Editing an antibody Fv against a Sphingomonas DUF3489 domain-containing protein

The target, a DUF3489 domain-containing protein from Sphingomonas: MTTQKKATTKAAMVTKILSREKGATLPEMSKATGWQPHSCRAFLTGLRKKGSILKEQRSDGQLAYRIAPVVDHPSPIDAERAQ

The starting Fv, numbered sequentially along each chain: VH: EVQLLQSGAELVRPGALVKLSCKASGFSLTGFVIHWVKQRPEQGLEWFGWILPSIGLAIYDPKFQGKASITADTSSNTAYLQLSSLTSEDTAVYYCAGEDLRTERVDYWGQGTSVTVSS VL: DVLMTQTPLSLPVSLGDQASISCRSSQSLLFSDGTNLLEWYLQKPGQSPKLLIYKASNRFSGVPDRFSGSGSGTDFTLKISRVEAEDLGVYYCFQDLFYPPTFGGGTKLEIK

The two are predicted to dock like this:
């Protein structure tokens, strides 16, 4: 339960928040995982081997990282709002 | 229209394997997290697991690790829940629910699939 | 696991009454951006759950304004100012800030 779950679960949790449109800052990644900032940076480096990681400055000046989405069609929220 | 359409009811024997489907219409699964939620008869909602279909990453409630396999096929826009070694404890309605990665809300639910495990 | 405790388990009401449902979490649901990551769902008899409230206090699209959510940290409340027949069913709170995501045990709103 504990050992395998901890390692896989933390990586999955941070990957989920990085997949959101707003992405995540290093402090947000640290809070979600309990990881130190250097571990969060190492995780991001590993993800770059598998896909694009975007780095964008939020309106409050903080740097957020996110996984670049592959979207060919509008999302349900876009289609709903277009009504 | 936007909907999650789940496969039909299953009546199976103990020890069997069943694979439930959850097909998205009107949107791409790659913008979502698909949650699976279990509800036993006359009982509450129990989170079972989720999948991030864009990269095929799934996680599970520890109670169901080894019982379940959650997958997605982005080409068919369908998520799947496979249950193995079925017992009477697995008799339940299983819902899929979509969390939009833009809004971070779980605001789309399938109609549920009833699984009955009967000896 | 984060325990989500709902009270009462059953809430008998007359139509037109005010109803109040409590959800208490064993961990604070306050996120780093100042929002509380707590959702409320209603499951009407024979139906799938439907989202009512997200981030503790925001009504989802199409939810009547007689529903209101409040609270912060570990203590949250859902209020219905005038219960209508369509409001009957089981209400669940839900958190997805901590692994694993967890539902409350449910509060059944029913006619007495």
């Amino acid at each position: 339960m504990t050992t395998q779950k901890k390692a896989t679960t933390k990586a999955a949790m941070v990957t989920k928040i990085l997949s959101r449109e707003k992405g995540a800052t290093l402090p947000e990644m640290s809070k979600a995982t309990g990881w130190q900032p250097h571990s969060c940076r190492a995780f991001l480096t590993g993800l770059r081997k598998k896909g694009s990681i975007l780095k964008e400055q939020r309106s409050d000046g903080q740097l957020a990282y996110r996984i670049a989405p592959v979207v060919d069609h509008p999302s349900p929220i876009d289609a709903e709002r277009a009504q | 229209e936007v909907q999650l359409l789940q496969s039909g009811a299953e009546l199976v024997r103990p020890g069997a394997l069943v694979k439930l489907s959850c097909k998205a219409s009107g949107f791409s699964l790659t913008g979502f997290v698909i949650h699976w939620v279990k509800q036993r008869p006359e009982q509450g909602l129990e989170w079972f697991g989720w999948i991030l279909p864009s990269i095929g990453l799934a996680i599970y409630d520890p109670k169901f690790q080894g019982k379940a396999s959650i997958t997605a096929d982005t080409s068919s826009n369908t998520a799947y829940l496979q249950l193995s070694s079925l017992t009477s404890e697995d008799t339940a309605v299983y819902y899929c629910a979509g969390e939009d990665l833009r809004t971070e809300r779980v605001d789309y639910w399938g109609q549920g699939t009833s699984v009955t495990v009967s000896s | 696991d984060v325990l989500m405790t709902q009270t009462p388990l059953s809430l008998p009401v007359s139509l037109g009454d005010q109803a109040s449902i409590s959800c208490r979490s064993s961990q604070s649901l306050l996120f780093s951006d100042g929002t509380n990551l707590l959702e409320w769902y209603l499951q009407k008899p024979g139906q799938s759950p439907k989202l009512l409230i997200y981030k503790a206090s925001n009504r989802f699209s199409g939810v009547p304004d007689r529903f209101s959510g409040s609270g912060s940290g570990t203590d949250f409340t859902l209020k219905i100012s005038r219960v209508e027949a369509e409001d009957l069913g089981v209400y669940y709170c839900f958190q997805d800030l901590f692994y694993p995501p967890t539902f409350g045990g449910g509060t059944k709103l029913e006619i007495k």

Nothing here is measured: all structures and effects on binding are computed predictions.

1. The short version for heavy-chain E104D/light-chain Y99K is likely much worse binding. In the starting design, E104 forms salt bridges with target R20 and K22, while Y99 rests against target T9 and M13. Aspartate may be too short for both bridges, and lysine lacks the ring, but the candidate cannot be placed reliably. The starting design remains the running best.

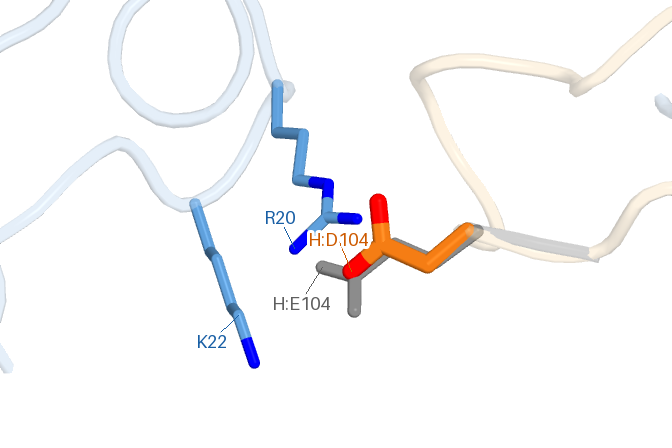
Heavy-chain E104D laid onto the earlier pose, with the old side chain gray, the new orange, and target R20 and K22 blue. Throughout, dashed lines are the polar contacts of just the one model drawn; only those that persist from model to model count as bonds in the text.

2. With heavy-chain D100F/light-chain L30G, the complex is predicted to form less readily. D100 only grazes target S75 and I77, whereas phenylalanine lies against P74 and S75. Glycine gives up a faint contact with target K31. The pose moves and heavy-chain E104 loses its bridge to target R20, which may outweigh the added packing. Neither edit is kept.

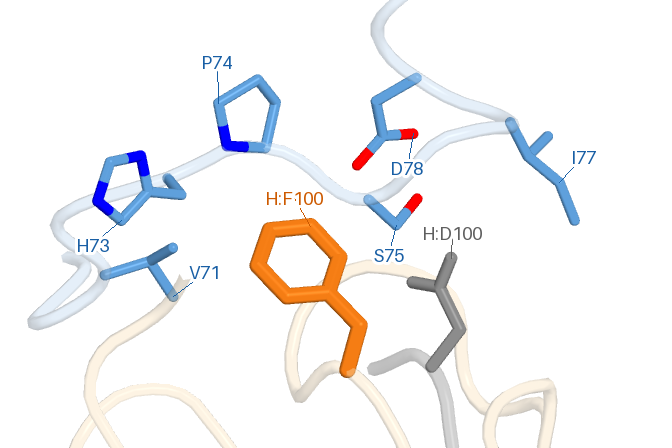
Heavy-chain D100F with target P74, S75 and I77.

3. Heavy-chain D100Q/light-chain Y99F is predicted to be strongly affinity-reducing, and is dropped. The edits remove a charge near target S75 and I77 and a hydroxyl from the ring against target T9 and M13. No dependable pose emerges, and the old contacts do not explain so large a loss.

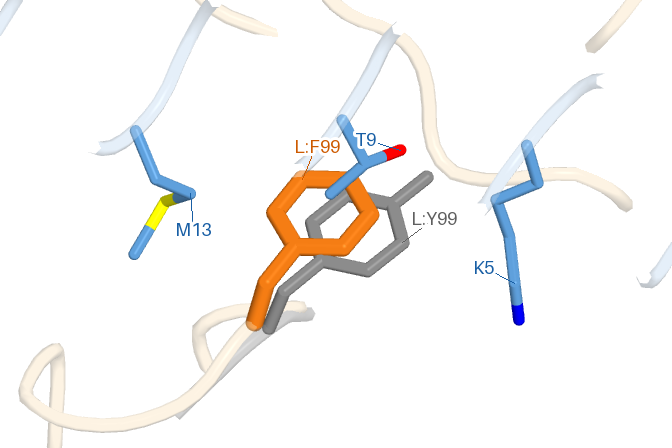
Light-chain Y99F laid onto the earlier pose, with target K5, T9 and M13.

4. The heavy-chain R102K/light-chain Y99L candidate is predicted to perform worse than the running best, which stands. R102 bridges target E21 and D78 and hydrogen-bonds to S75. Lysine keeps the charge but probably cannot serve all these partners, and leucine offers target T9 and M13 no flat ring. The new arrangement is uncertain.

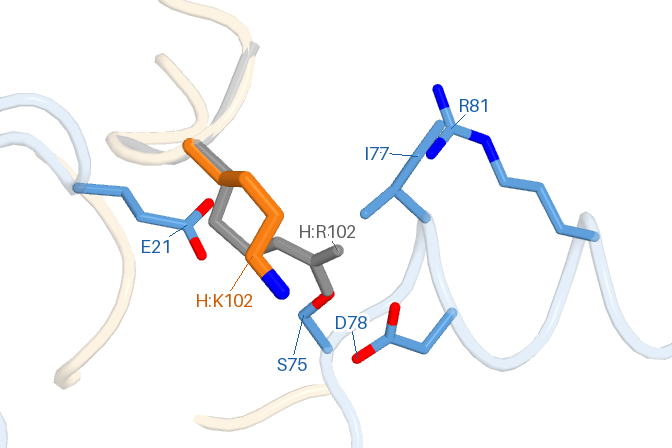
Heavy-chain R102K laid onto the earlier pose, with target E21, S75 and D78.

5. Heavy-chain E99F/R105K gives much weaker computed binding and is discarded. E99 pairs with target K16 and R20, while R105 only brushes target I77. Losing the acid beside those basic residues is the likelier cause, though the edits are not separated and no reliable pose results.

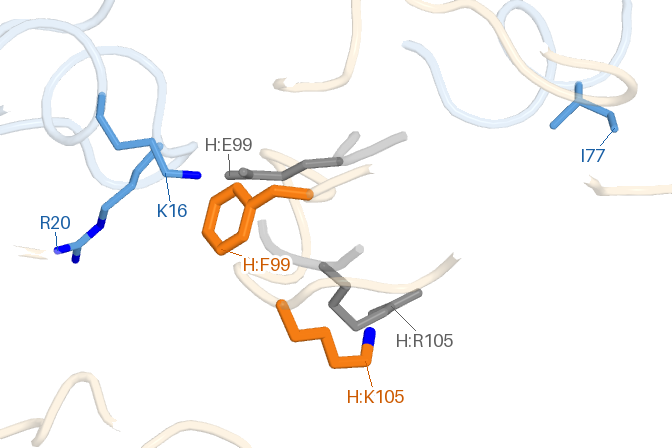
Heavy-chain E99F/R105K with target K16, R20 and I77.

6. With heavy-chain F27Q/E104N, the binder likely ranks far below the running best, so both edits are dropped. F27 lies against target P76, and E104 pairs with target R20 and K22. Neutral amides supply neither a ring nor a salt bridge, which may be why the model finds no convincing placement.

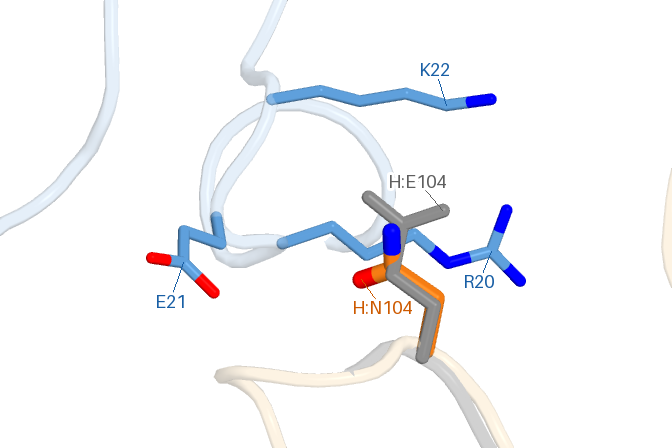
Heavy-chain E104N with target R20, E21 and K22.

7. In short, heavy-chain L57M/light-chain Y99I likely binds worse and is not kept. L57 touches target A12 and T15, on the same helical stretch that Y99 meets at T9 and M13. Flexible methionine or branched isoleucine may fit that surface less well, but the new contacts are unresolved.

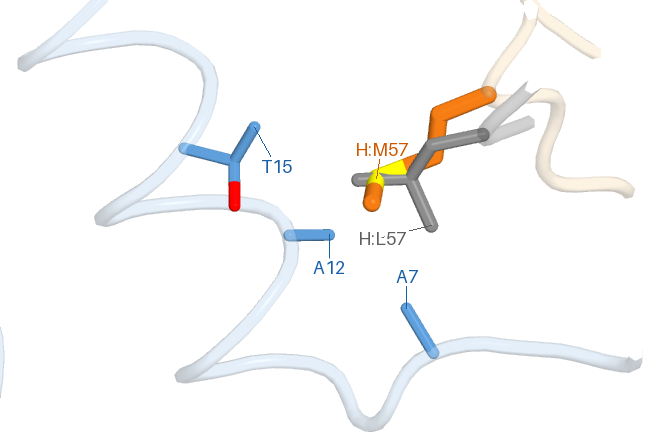
Heavy-chain L57M with target A7, A12 and T15.

8. If the binder takes heavy-chain E104Y/light-chain F31Y, the complex is expected to form less readily. Tyrosine cannot reproduce the salt bridges of E104 to target R20 and K22, and F31, which skims target K22 and E28, acquires a hydroxyl. The lost charge is a plausible cause, although the pose is uncertain. The starting design still stands.

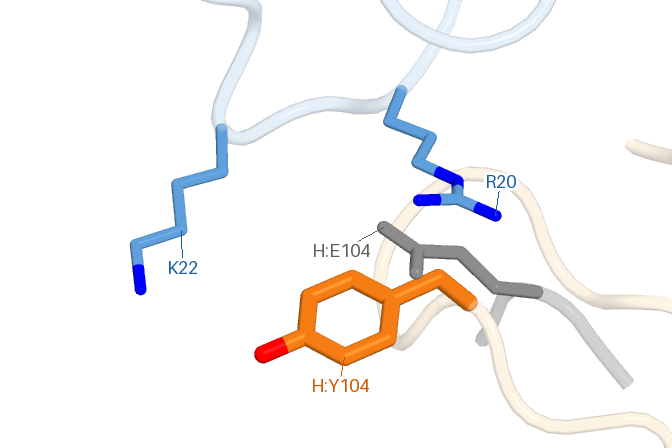
Heavy-chain E104Y with target R20 and K22.

9. Heavy-chain I55L/light-chain D96Y is predicted to be affinity-enhancing and becomes the running best. Leucine grazes target T15, as isoleucine does, and also S19. Tyrosine trades a salt bridge with target K16 for a faint contact. Elsewhere, heavy-chain W50 reaches target M13 and light-chain S28 gains a backbone hydrogen bond to target K31. These gains may offset the costs: heavy-chain L52 leaves target T15, heavy-chain E99 loses target R20, and light-chain D33 nears the like-charged target E28.

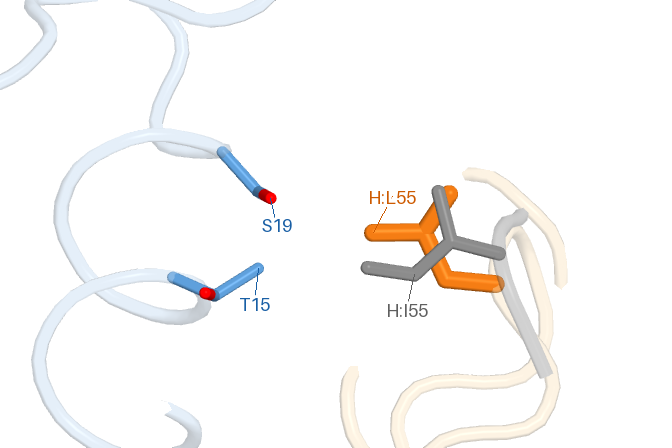
Heavy-chain I55L with target T15 and S19.

10. The heavy-chain R102E/light-chain Y96N candidate performs far worse in the model than the running best and is rejected. Glutamate gives up the bridge to target D78 and sits against target E21, which probably repels it. Asparagine, like tyrosine, hardly reaches target K16. The binder shifts, and light-chain S28 and L97 lose target K31.

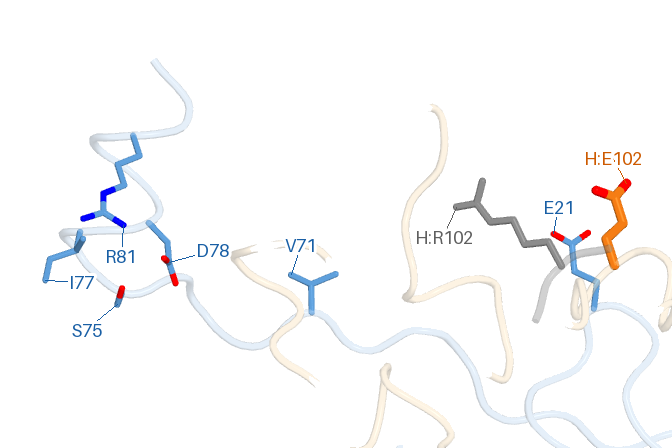
Heavy-chain R102E with target E21, D78 and R81.

11. Computed binding for heavy-chain W50Q/light-chain S28W is much weaker, and neither edit stays. W50 spans target A12, M13 and K16, a patch that glutamine probably cannot cover. A bulky tryptophan at S28 might also disturb the backbone hydrogen bond to target K31. There is no trustworthy pose to check either idea.

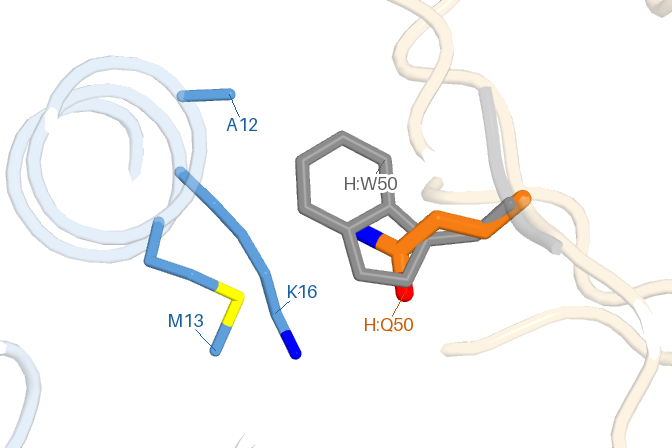
Heavy-chain W50Q laid onto the earlier pose, with target A12, M13 and K16.

12. With heavy-chain L55N/L101D, the binder likely falls far below the running best, which is retained. L55 only skims target T15 and S19, but L101 nestles against target S19 and R20 and shares a backbone hydrogen bond with E21. Aspartate may spoil this packing and bring an acid close to target E21, though its placement is uncertain.

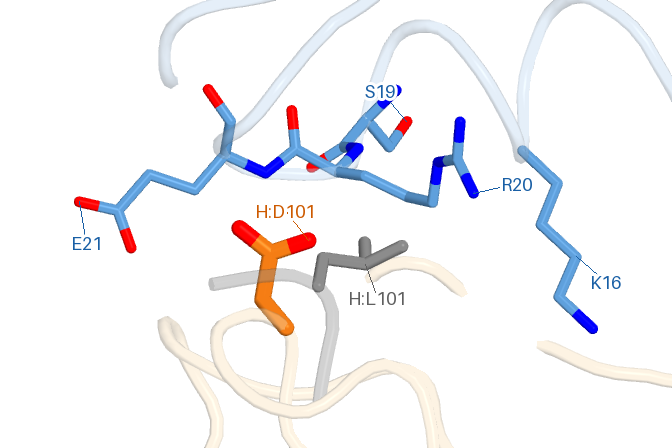
Heavy-chain L101D with target S19, R20 and E21.

13. The short version for heavy-chain R102G/light-chain Y96S is likely much worse binding, so it is set aside. Glycine loses the bridge to target D78 and scarcely reaches E21, while serine has no lasting contact with target K16. The pose moves, costing contacts with target M13 and K31. Since glycine adds no repulsion, the missing arginine itself may matter.

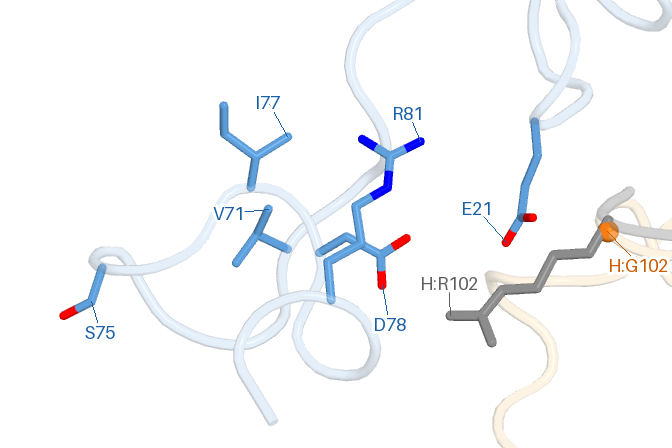
Heavy-chain R102G with target E21, D78 and R81.

14. With heavy-chain Y108L/light-chain F60W, the complex is predicted to form more readily, and both edits carry forward. Y108 contacts target P76, whereas leucine meets I77. F60 has no consistent contact, but the larger tryptophan reaches target I77 and R81. Heavy-chain V2, R105 and D107 also engage target E80, D78 and I77 respectively, R105 through a salt bridge. A broader hold on the target's C-terminal region plausibly explains the gain.

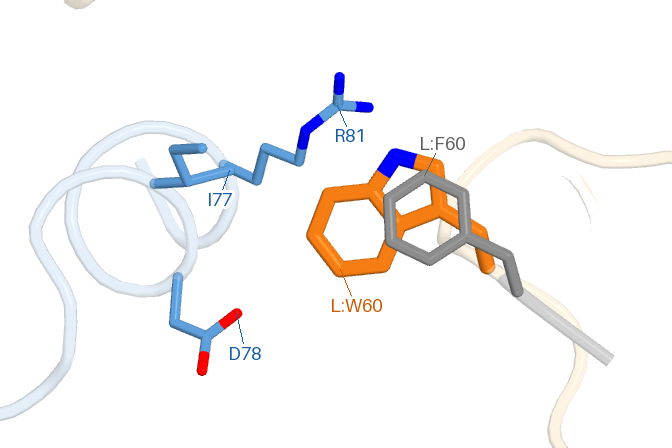
Light-chain F60W with target I77, D78 and R81.

15. Light-chain S32T/F98E is modelled as strongly affinity-reducing and is dropped. S32 hydrogen-bonds to target E28, while threonine leans on K31 instead. F98 lies against target K31, yet glutamate makes no lasting contact despite its opposite charge, suggesting that nonpolar packing matters here. As the pose moves, heavy-chain L52 gains target S19, but heavy-chain V2, F27 and W50 lose target E80, P76 and M13.

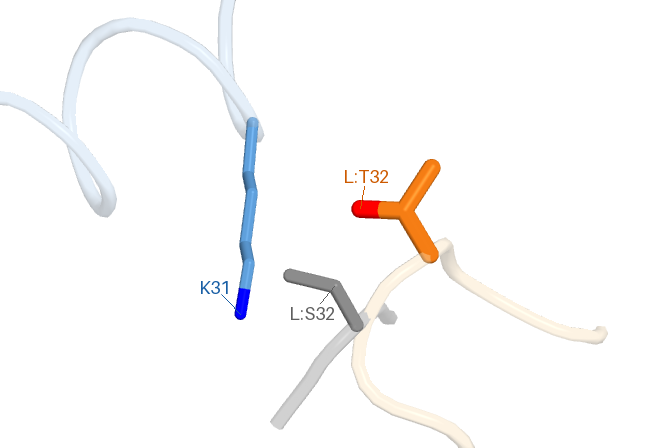
Light-chain S32T with target K31, the old binder laid onto the new pose.

16. The heavy-chain S54R/light-chain D33P candidate is predicted to perform better than the running best and replaces it. S54 has no regular partner, but the long arginine hydrogen-bonds to the backbone of target I67. Proline gives up a salt bridge with target K22 while removing an acid near target E28. Heavy-chain D100 and V2 gain target R81 and heavy-chain L52 gains S19, although some contacts with target I77 and K31 go. The new bonds, the relieved repulsion or both may be responsible.

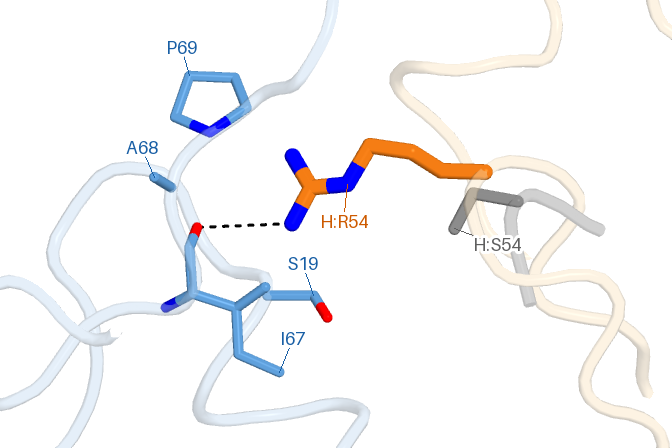
Heavy-chain S54R with target S19, I67, A68 and P69.

The overall best carries heavy-chain S54R/I55L/Y108L and light-chain D33P/F60W/D96Y. It has a confidently modelled interface and is predicted to bind far better than the start.

Its sequence: VH: EVQLLQSGAELVRPGALVKLSCKASGFSLTGFVIHWVKQRPEQGLEWFGWILPRLGLAIYDPKFQGKASITADTSSNTAYLQLSSLTSEDTAVYYCAGEDLRTERVDLWGQGTSVTVSS VL: DVLMTQTPLSLPVSLGDQASISCRSSQSLLFSPGTNLLEWYLQKPGQSPKLLIYKASNRWSGVPDRFSGSGSGTDFTLKISRVEAEDLGVYYCFQYLFYPPTFGGGTKLEIK

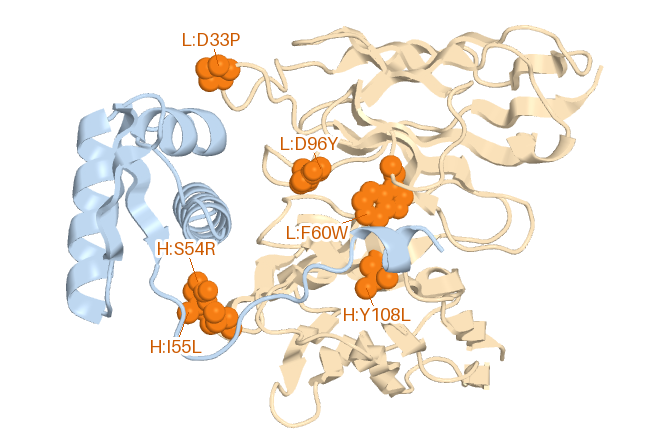
The final complex, with the target pale blue, the binder pale orange and side chains that differ from the start as orange spheres.

The predictions favor a charge-matched heavy-chain CDR3: E99 for target K16, E104 for target R20 and K22, and R102 between target E21 and D78, with nonpolar L101 against target S19 and R20. Around it they favor hydrophobic side chains, with heavy-chain W50 and L57 and light-chain Y99 along target T9 to K16, and light-chain F98 on target K31.

At the edges, they favor light-chain W60 with heavy-chain L108 near target R81, heavy-chain R54 reaching target I67 together with uncharged light-chain P33, and heavy-chain L55 with light-chain Y96. They disfavor shortening, neutralizing or reversing the central charges, replacing packing residues with polar ones, and exchanging light-chain Y99, even for phenylalanine. Because every edit comes with a partner, each single-position preference remains an inference.